# Side-chain replacements in a nanobody against a DUF1798 family protein

The target, a DUF1798 family protein from Bacillaceae: MNEYKEELLSLTNKMLQYNEEAFKRLEENKEEEPSDTFFYQQIKPYVDVFDEQVHRWSVVCERWIKDTQPKYIHKQQIETAADNLQQVVLQSFYVSSRNVRIKKMIHANKYTLTSILESFQ

The starting nanobody, numbered sequentially like the target: QVQLQESGGGLVQAGGSLTLSCAVSGLTSRIKDMGWFRQAPGKEREFVAAITTSDGNTYYTDSVKGRFTISRDNAKNTVFLQMNSLKPEDTAVYYCAASRYFLFYLFYRPPLYDYWGQGTQVTVSS

Backbone model:
């Protein structure tokens, strides 16, 4: 068992958790946009931690794909999921479940992330 | 980190044109979206225009639609604001701003922009 496999699985599960938390926020009833105070105190610290982790996840996935050439998971899917995660994690604080684009991204992210986890079964 | 430097401001007569430039330097690979804001004396900073990566679109405040055009030169990490048919009410300090976030609907909110330039004065005389 190589050392980056453990980090890859851990980071992939973290991405899945962020994606699920974004889905939960998307379902919340939002009558007002978050205040600037709430952004600085809650949203920004959360998103900035996520940003570091999704970057590391992307690097580890790219190395995994280069080294093992998995049959059904390609670099472009990782790049798309990373971009989508960066959009949904922030925007789910502001938009509602009526946002079809964000909802579709969350579903696509889950598919890609789950596919990575299943490749190690 | 990231540094923004505006240029191209100045004095122009009403009906005239100016092009503002914003050069981005430093750790630019994490910059996603960019915009222009302006602040007239005694007023709050207001949104002017944004160019977003997530949907490849441009956005404008109502008072500048049809007169101003935002554009980006990806090779030079430079954002431009072409200002045509200038009016005295366009007089302000213009600020370039950059964000590490994909802003999409949130482009008008200053707190979501991590980096700001020093500003460049645009003065439109009658």
């Amino acid at each position: 068992m190589n050392e980056y496999k453990e980090e890859l699985l851990s980071l992939t599960n973290k991405m899945l958790q962020y994606n699920e938390e974004a889905f939960k926020r998307l379902e919340e009833n939002k009558e007002e946009e978050p205040s600037d105070t709430f952004f600085y105190q809650q949203i920004k610290p959360y998103v900035d931690v996520f940003d570091e982790q999704v970057h590391r996840w992307s690097v580890v996935c790219e190395r995994w794909i280069k080294d093992t050439q998995p049959k059904y998971i390609h670099k472009q899917q990782i790049e798309t999921a990373a971009d989508n995660l960066q959009q949904v994690v922030l925007q789910s604080f502001y938009v509602s479940s009526r946002n079809v684009r964000i909802k579709k991204m969350i579903h696509a992210n889950k598919y890609t992330l789950t596919s990575i986890l299943e490749s190690f079964q | 980190q990231v540094q923004l430097q505006e240029s191209g401001g100045g004095l122009v007569q009403a009906g005239g044109s100016l092009t503002l430039s914003c050069a981005v330097s430093g750790l630019t690979s994490r910059i996603k979206d960019m915009g222009w804001f302006r602040q007239a004396p005694g007023k709050e900073r207001e949104f002017v225009a944004a160019i977003t990566t997530s949907d490849g679109n441009t956005y404008y405040t109502d008072s500048v639609k049809g007169r101003f055009t935002i554009s980006r030169d990806n090779a030079k990490n430079t954002v431009f604001l072409q200002m045509n048919s200038l009016k005295p009410e366009d007089t302000a300090v213009y600020y370039c701003a950059a964000s590490r976030y994909f802003l999409f609907y949130l482009f008008y909110r200053p707190p979501l922009y991590d980096y700001w330039g020093q500003g460049t004065q645009v003065t439109v005389s009658s």

Every structure and every effect on binding described here comes from computation, not experiment.

## F102Y + P111V

Is this mutant a better binder than the starting design? Yes, it is predicted to be, and it becomes the parent.

In CDR3, Y102 still lies against target Q86 and Q87, and its added hydroxyl hydrogen-bonds to target D83. V111 takes over proline's place against target D36, F39 and Y40. The new bond may explain the gain, but neither replacement is tested alone.

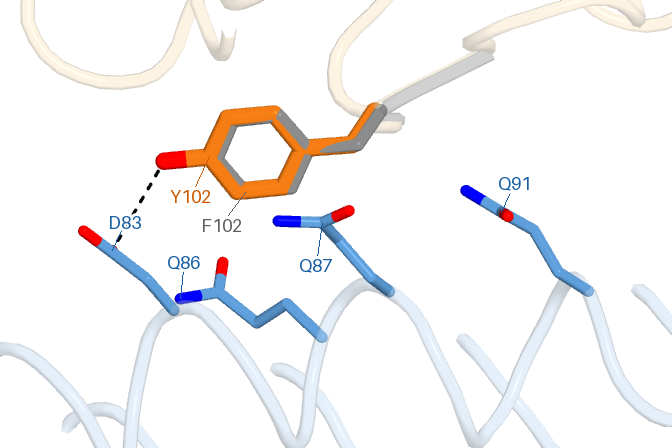
F102Y near target D83, Q86, Q87 and Q91, with the old side chain gray, the new one orange and target residues blue. In every panel, a dashed line is a polar contact in that particular model; a bond that most other predictions lack is treated as absent in the text.

## R30L + L103M

Is complex formation favoured or disfavoured by R30L + L103M? Disfavoured, in the model, so the parent stays.

In CDR1, R30 rests against target H55, whereas leucine finds no lasting partner. CDR3 position 103 only grazes target Q91 with either side chain. Losing arginine's reach is a plausible cause.

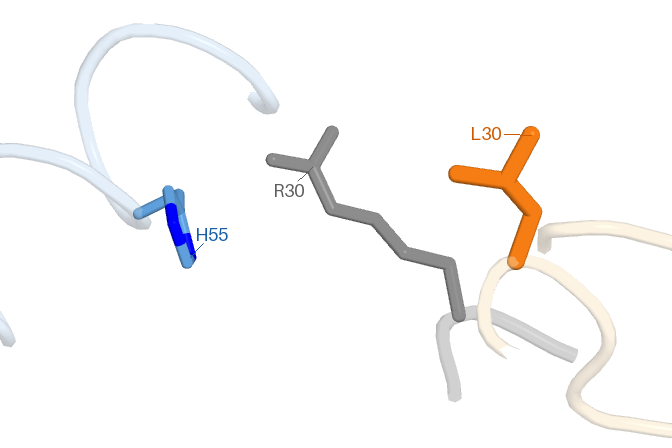
R30L beside target H55.

## Y105L + R109Y

Do we keep or toss Y105L + R109Y? Keep: predicted binding improves, giving a new parent.

Y105 leans on target V95, while leucine merely brushes target S96. Y109 gives up arginine's salt bridge to target E33 but stays against target Y94. These contacts do not explain the gain, though they suggest that the salt bridge is dispensable.

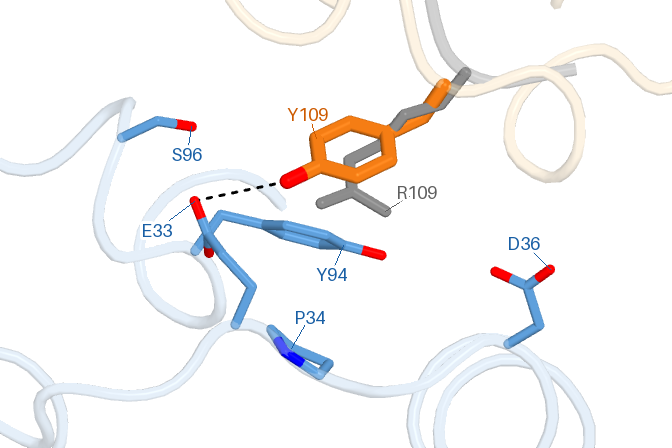
R109Y among target E33, D36 and Y94.

## Y101V + Y109H

Does this mutant bind better than the parent? No, it is predicted to be far poorer, and we set it aside.

In the parent, Y101 hydrogen-bonds to target K44 and D48 and packs against target V47 and L90, while Y109 meets target Y94. The mutant cannot be placed reliably. Valine lacks both tyrosine's reach and its hydroxyl, but histidine may share the blame.

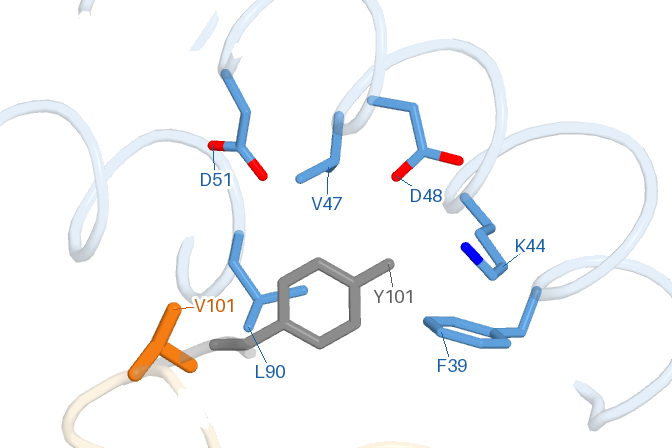
Y101V with target K44, V47, D48 and L90.

## Y101S + L106M

Is the complex favoured by Y101S + L106M? It is strongly disfavoured in the prediction, and the parent stands.

S101 loses tyrosine's hydrogen bonds and scarcely reaches target L90. The salt bridge from binder D114 to target K44 also disappears. M106 retains leucine's contacts with target Q91, Y94 and S97 and adds L90, so suspicion falls on the missing tyrosine.

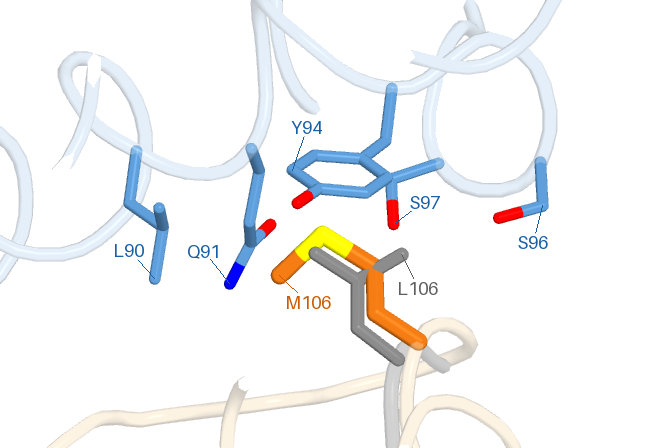
L106M among target L90, Q91, Y94 and S97.

## L105H + L112V

Keep or toss L105H + L112V? Either would do: predicted binding is about the same, and we stay with the parent.

L105 hardly meets target S96, and histidine makes no stable contact. V112 sits against target F39, as leucine does. Little of the interface changes at these positions, which fits the result.

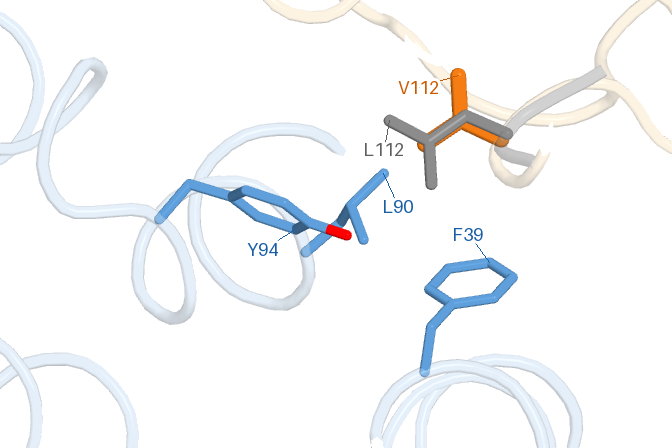
L112V near target F39, L90 and Y94.

## Y109I + D114L

Is this mutant the better binder? Yes, according to the model, and it becomes the parent.

I109 preserves the contact with target Y94, so a ring seems unnecessary there. L114 gives up the salt bridge to target K44, and binder Y101 loses its hydrogen bond to that lysine. Meanwhile, Y101 gains target F39, binder L112 gains target Y94, and binder Y108 hydrogen-bonds to target S96. Better packing across the loop may outweigh the lost bonds.

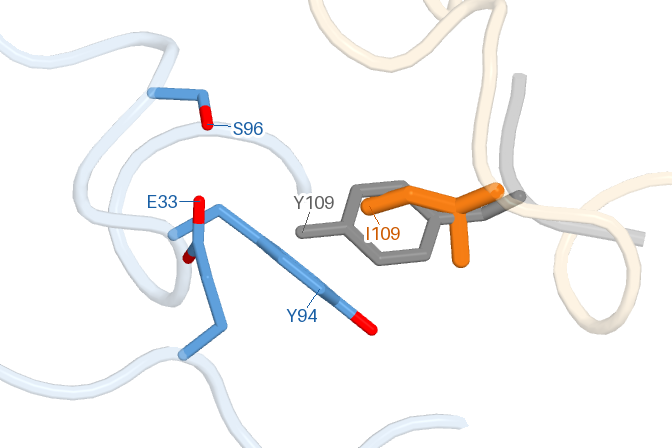
Y109I near target E33, Y94 and S96.

## F104L + L106N

Do F104L + L106N favour or disfavour the complex? They are computed to disfavour it, so neither is carried forward.

F104 lies against target R101, whereas leucine contacts target Q87 and Q91. N106 stays beside target Y94 and hydrogen-bonds to target Q91, S96 and S97, while binder Y108 loses its bond to S96. Polar groups must shed water to pair up, so new hydrogen bonds may not repay lost packing.

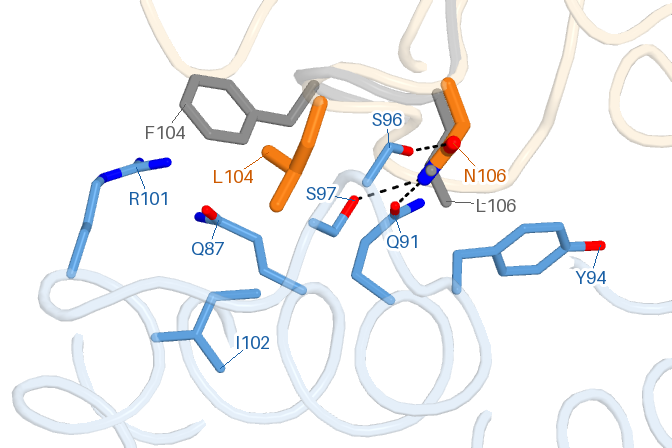
F104L + L106N with target Q87, Q91, Y94, S96, S97 and R101.

## L103E + I109V

Should we keep L103E + I109V? Toss them: binding is predicted to be much worse.

The parent's L103 skims target L90, Q91 and S97, and I109 rests on target Y94. The mutant has no dependable pose, leaving the cause uncertain. A charge beside L90 could be costly, as could a shorter side chain against Y94.

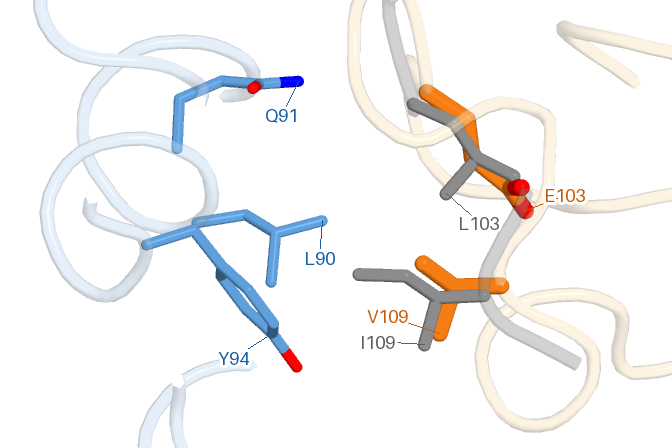
L103E + I109V near target L90, Q91 and Y94.

## Y102S + F104Q

Does this mutant improve on the parent? No, the model makes it a poorer binder, and we discard it.

Serine loses Y102's hydrogen bonds to target D83 and Q91, along with its close packing against target Q86 and Q87. Q104 leaves target R101 for Q87 and Q91. Binder K32 gains a hydrogen bond to target Q86, apparently too little to make up for the lost rings.

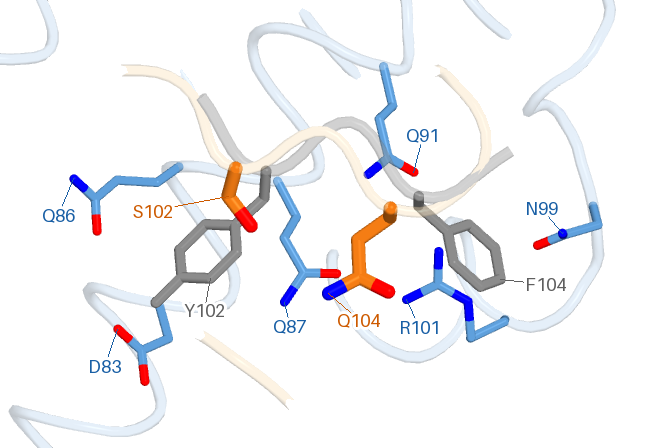
Y102S + F104Q with target D83, Q86, Q87, Q91 and R101.

## Y101V + F104M

Is complex formation helped or hindered by Y101V + F104M? Greatly hindered, by prediction, so the parent remains.

V101 keeps target L90 but loses target F39 and V47 and the hydrogen bond to target D48. M104 still reaches target R101 and adds Q87 and Q91. The shrunken side chain at 101 is again the likelier cause.

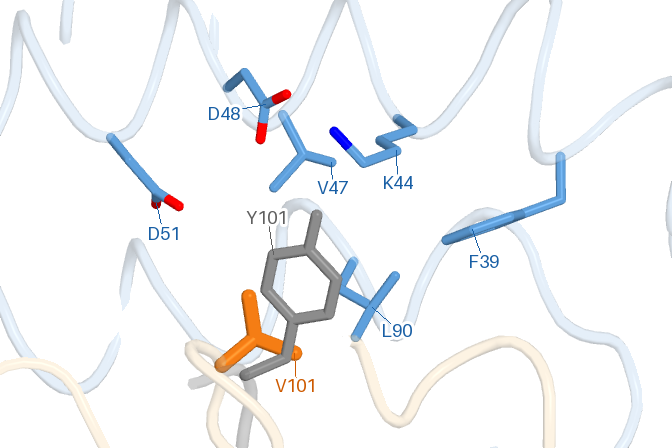
Y101V among target F39, V47, D48 and L90.

## F104L + V111Y

Keep or toss F104L + V111Y? Toss, because predicted binding worsens.

Y111 retains valine's contacts with target D36, F39 and Y40, extends to target S35, and hydrogen-bonds to target Y94 and the backbone of target P34. L104 again lets go of target R101. That loss may dominate, or tyrosine may fit less well than its contacts suggest.

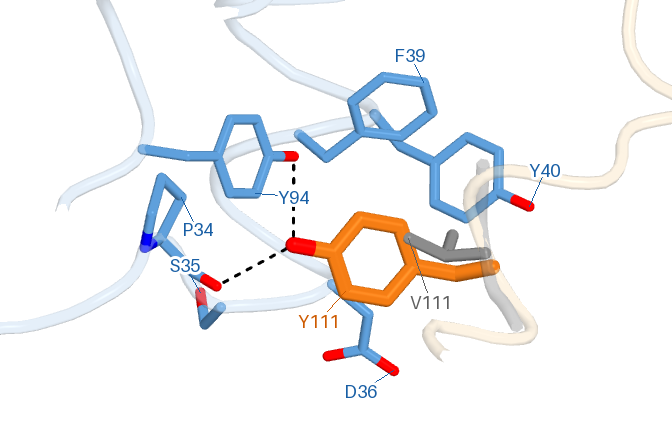
V111Y among target P34, S35, D36, F39, Y40 and Y94.

## R100M + L112V

Is this a better binder than the parent? No, it is predicted to be much poorer, and we drop it.

R100 forms a salt bridge with target D48, despite lying near the positive target K44. Methionine holds on to nothing. V112 keeps target F39 but loses target Y94. The earlier tolerance of L112V points toward R100M, although that parent had no contact between L112 and Y94 to lose.

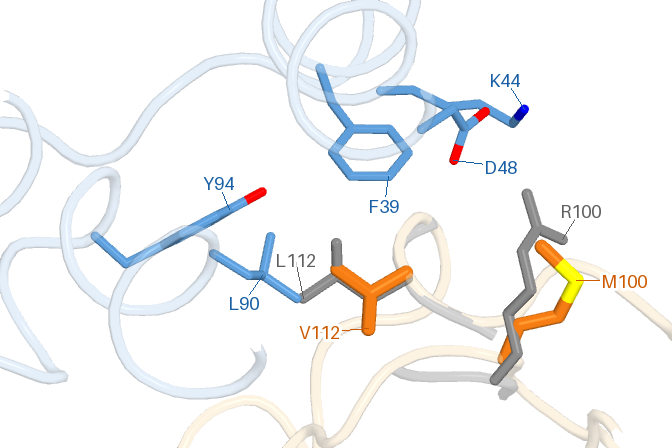
R100M + L112V with target F39, K44, D48 and Y94.

## Y102F + F104L

Is the complex favoured or disfavoured by Y102F + F104L? Disfavoured, in the computation, leaving the parent in place.

F102 keeps target Q86 and Q87 and the backbone hydrogen bond to target Q91, but has no hydroxyl for target D83. L104 once more leaves target R101. Either loss could account for the decline.

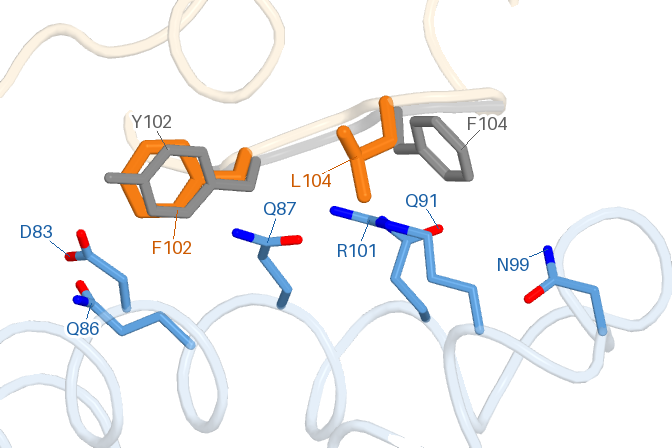
Y102F + F104L with target D83, Q86, Q87, Q91 and R101.

## R100P + L105D

Do we keep R100P + L105D? No, we toss them, since binding is expected to worsen.

Proline removes the salt bridge to target D48 and offers no steady contact in exchange. D105, like leucine, only brushes target S96, S97 and N99. The lost bridge is the more evident cost, though proline also constrains the backbone.

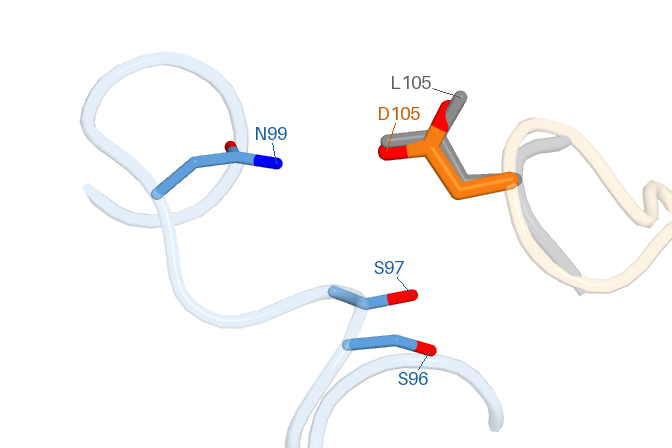
L105D near target S96, S97 and N99.

## S54G + L112I

Does this mutant outdo the parent? No, its predicted binding is poorer, so it is not retained.

In CDR2, S54 lightly touches target Q87 and R101, and glycine grazes only Q87. I112 meets target F39 and Y94, just as leucine does. The contacts offer no clear explanation.

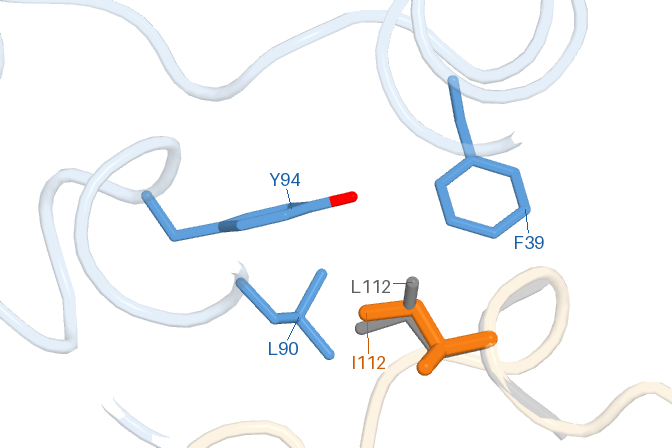
L112I beside target F39, L90 and Y94.

## Y101D + Y102L

Do Y101D + Y102L favour or disfavour the complex? The model strongly disfavours this mutant, and the parent stays.

No trustworthy pose emerges. Aspartate would bring a negative charge to the place where Y101 covers target F39, V47 and L90 and bonds to the acidic target D48. Leucine cannot supply Y102's hydrogen bond to target D83. Both changes may contribute.

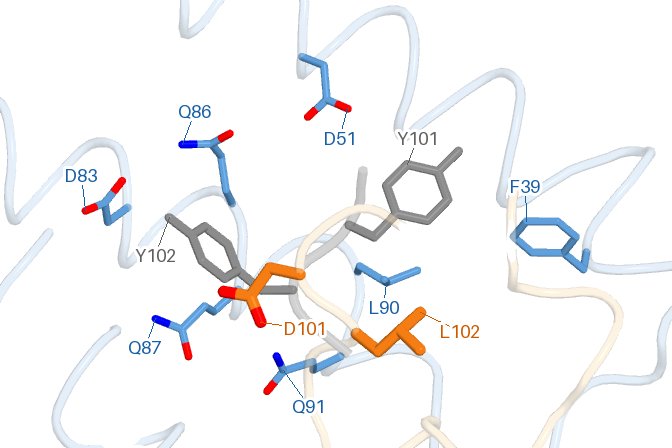
Y101D + Y102L, laid onto the parent's pose, with target F39, D83, Q86, Q87 and L90.

## What the predictions favour

The best design carries F102Y, Y105L, R109I, P111V and D114L. It is predicted to bind far better than the starting nanobody, with a confidently modelled interface.

Its sequence: QVQLQESGGGLVQAGGSLTLSCAVSGLTSRIKDMGWFRQAPGKEREFVAAITTSDGNTYYTDSVKGRFTISRDNAKNTVFLQMNSLKPEDTAVYYCAASRYYLFLLFYIPVLYLYWGQGTQVTVSS

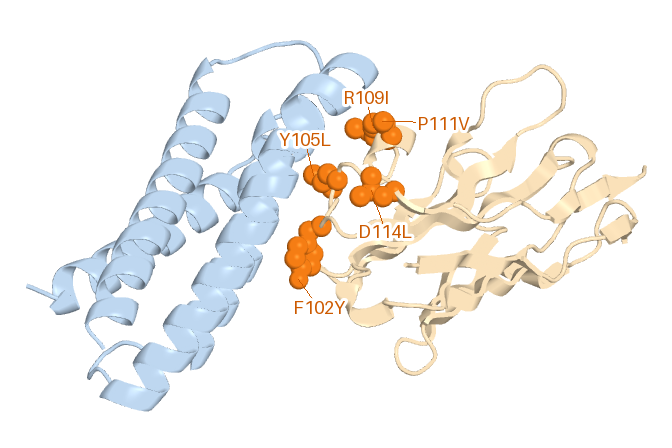
The final complex, with the target pale blue, the binder pale orange and side chains that differ from the start as orange spheres.

CDR3 carries the interface. Because replacements come in pairs, each positional preference is an inference. The clearest is for tyrosine at binder 101, with its ring against target F39, V47 and L90 and its hydroxyl bonded to target D48. Every mutant that replaces it fares far worse.

Nearby, the predictions favour arginine at 100 for target D48, tyrosine at 102 for target D83, Q86 and Q87, and phenylalanine at 104 against target R101. Further along, they favour aliphatic side chains: L106 and I109 against target Y94, V111 against target F39 and Y40, and L112 spanning target F39 and Y94. Binder Y108 adds a hydrogen bond to target S96.

The starting salt bridges to target E33, D36 and K44 appear expendable, whereas the one to D48 seems worth keeping. The predictions argue against shrinking the aromatic residues at 101, 102 and 104, against acidic residues at 101 or 103, and against trading nonpolar packing for extra hydrogen bonds.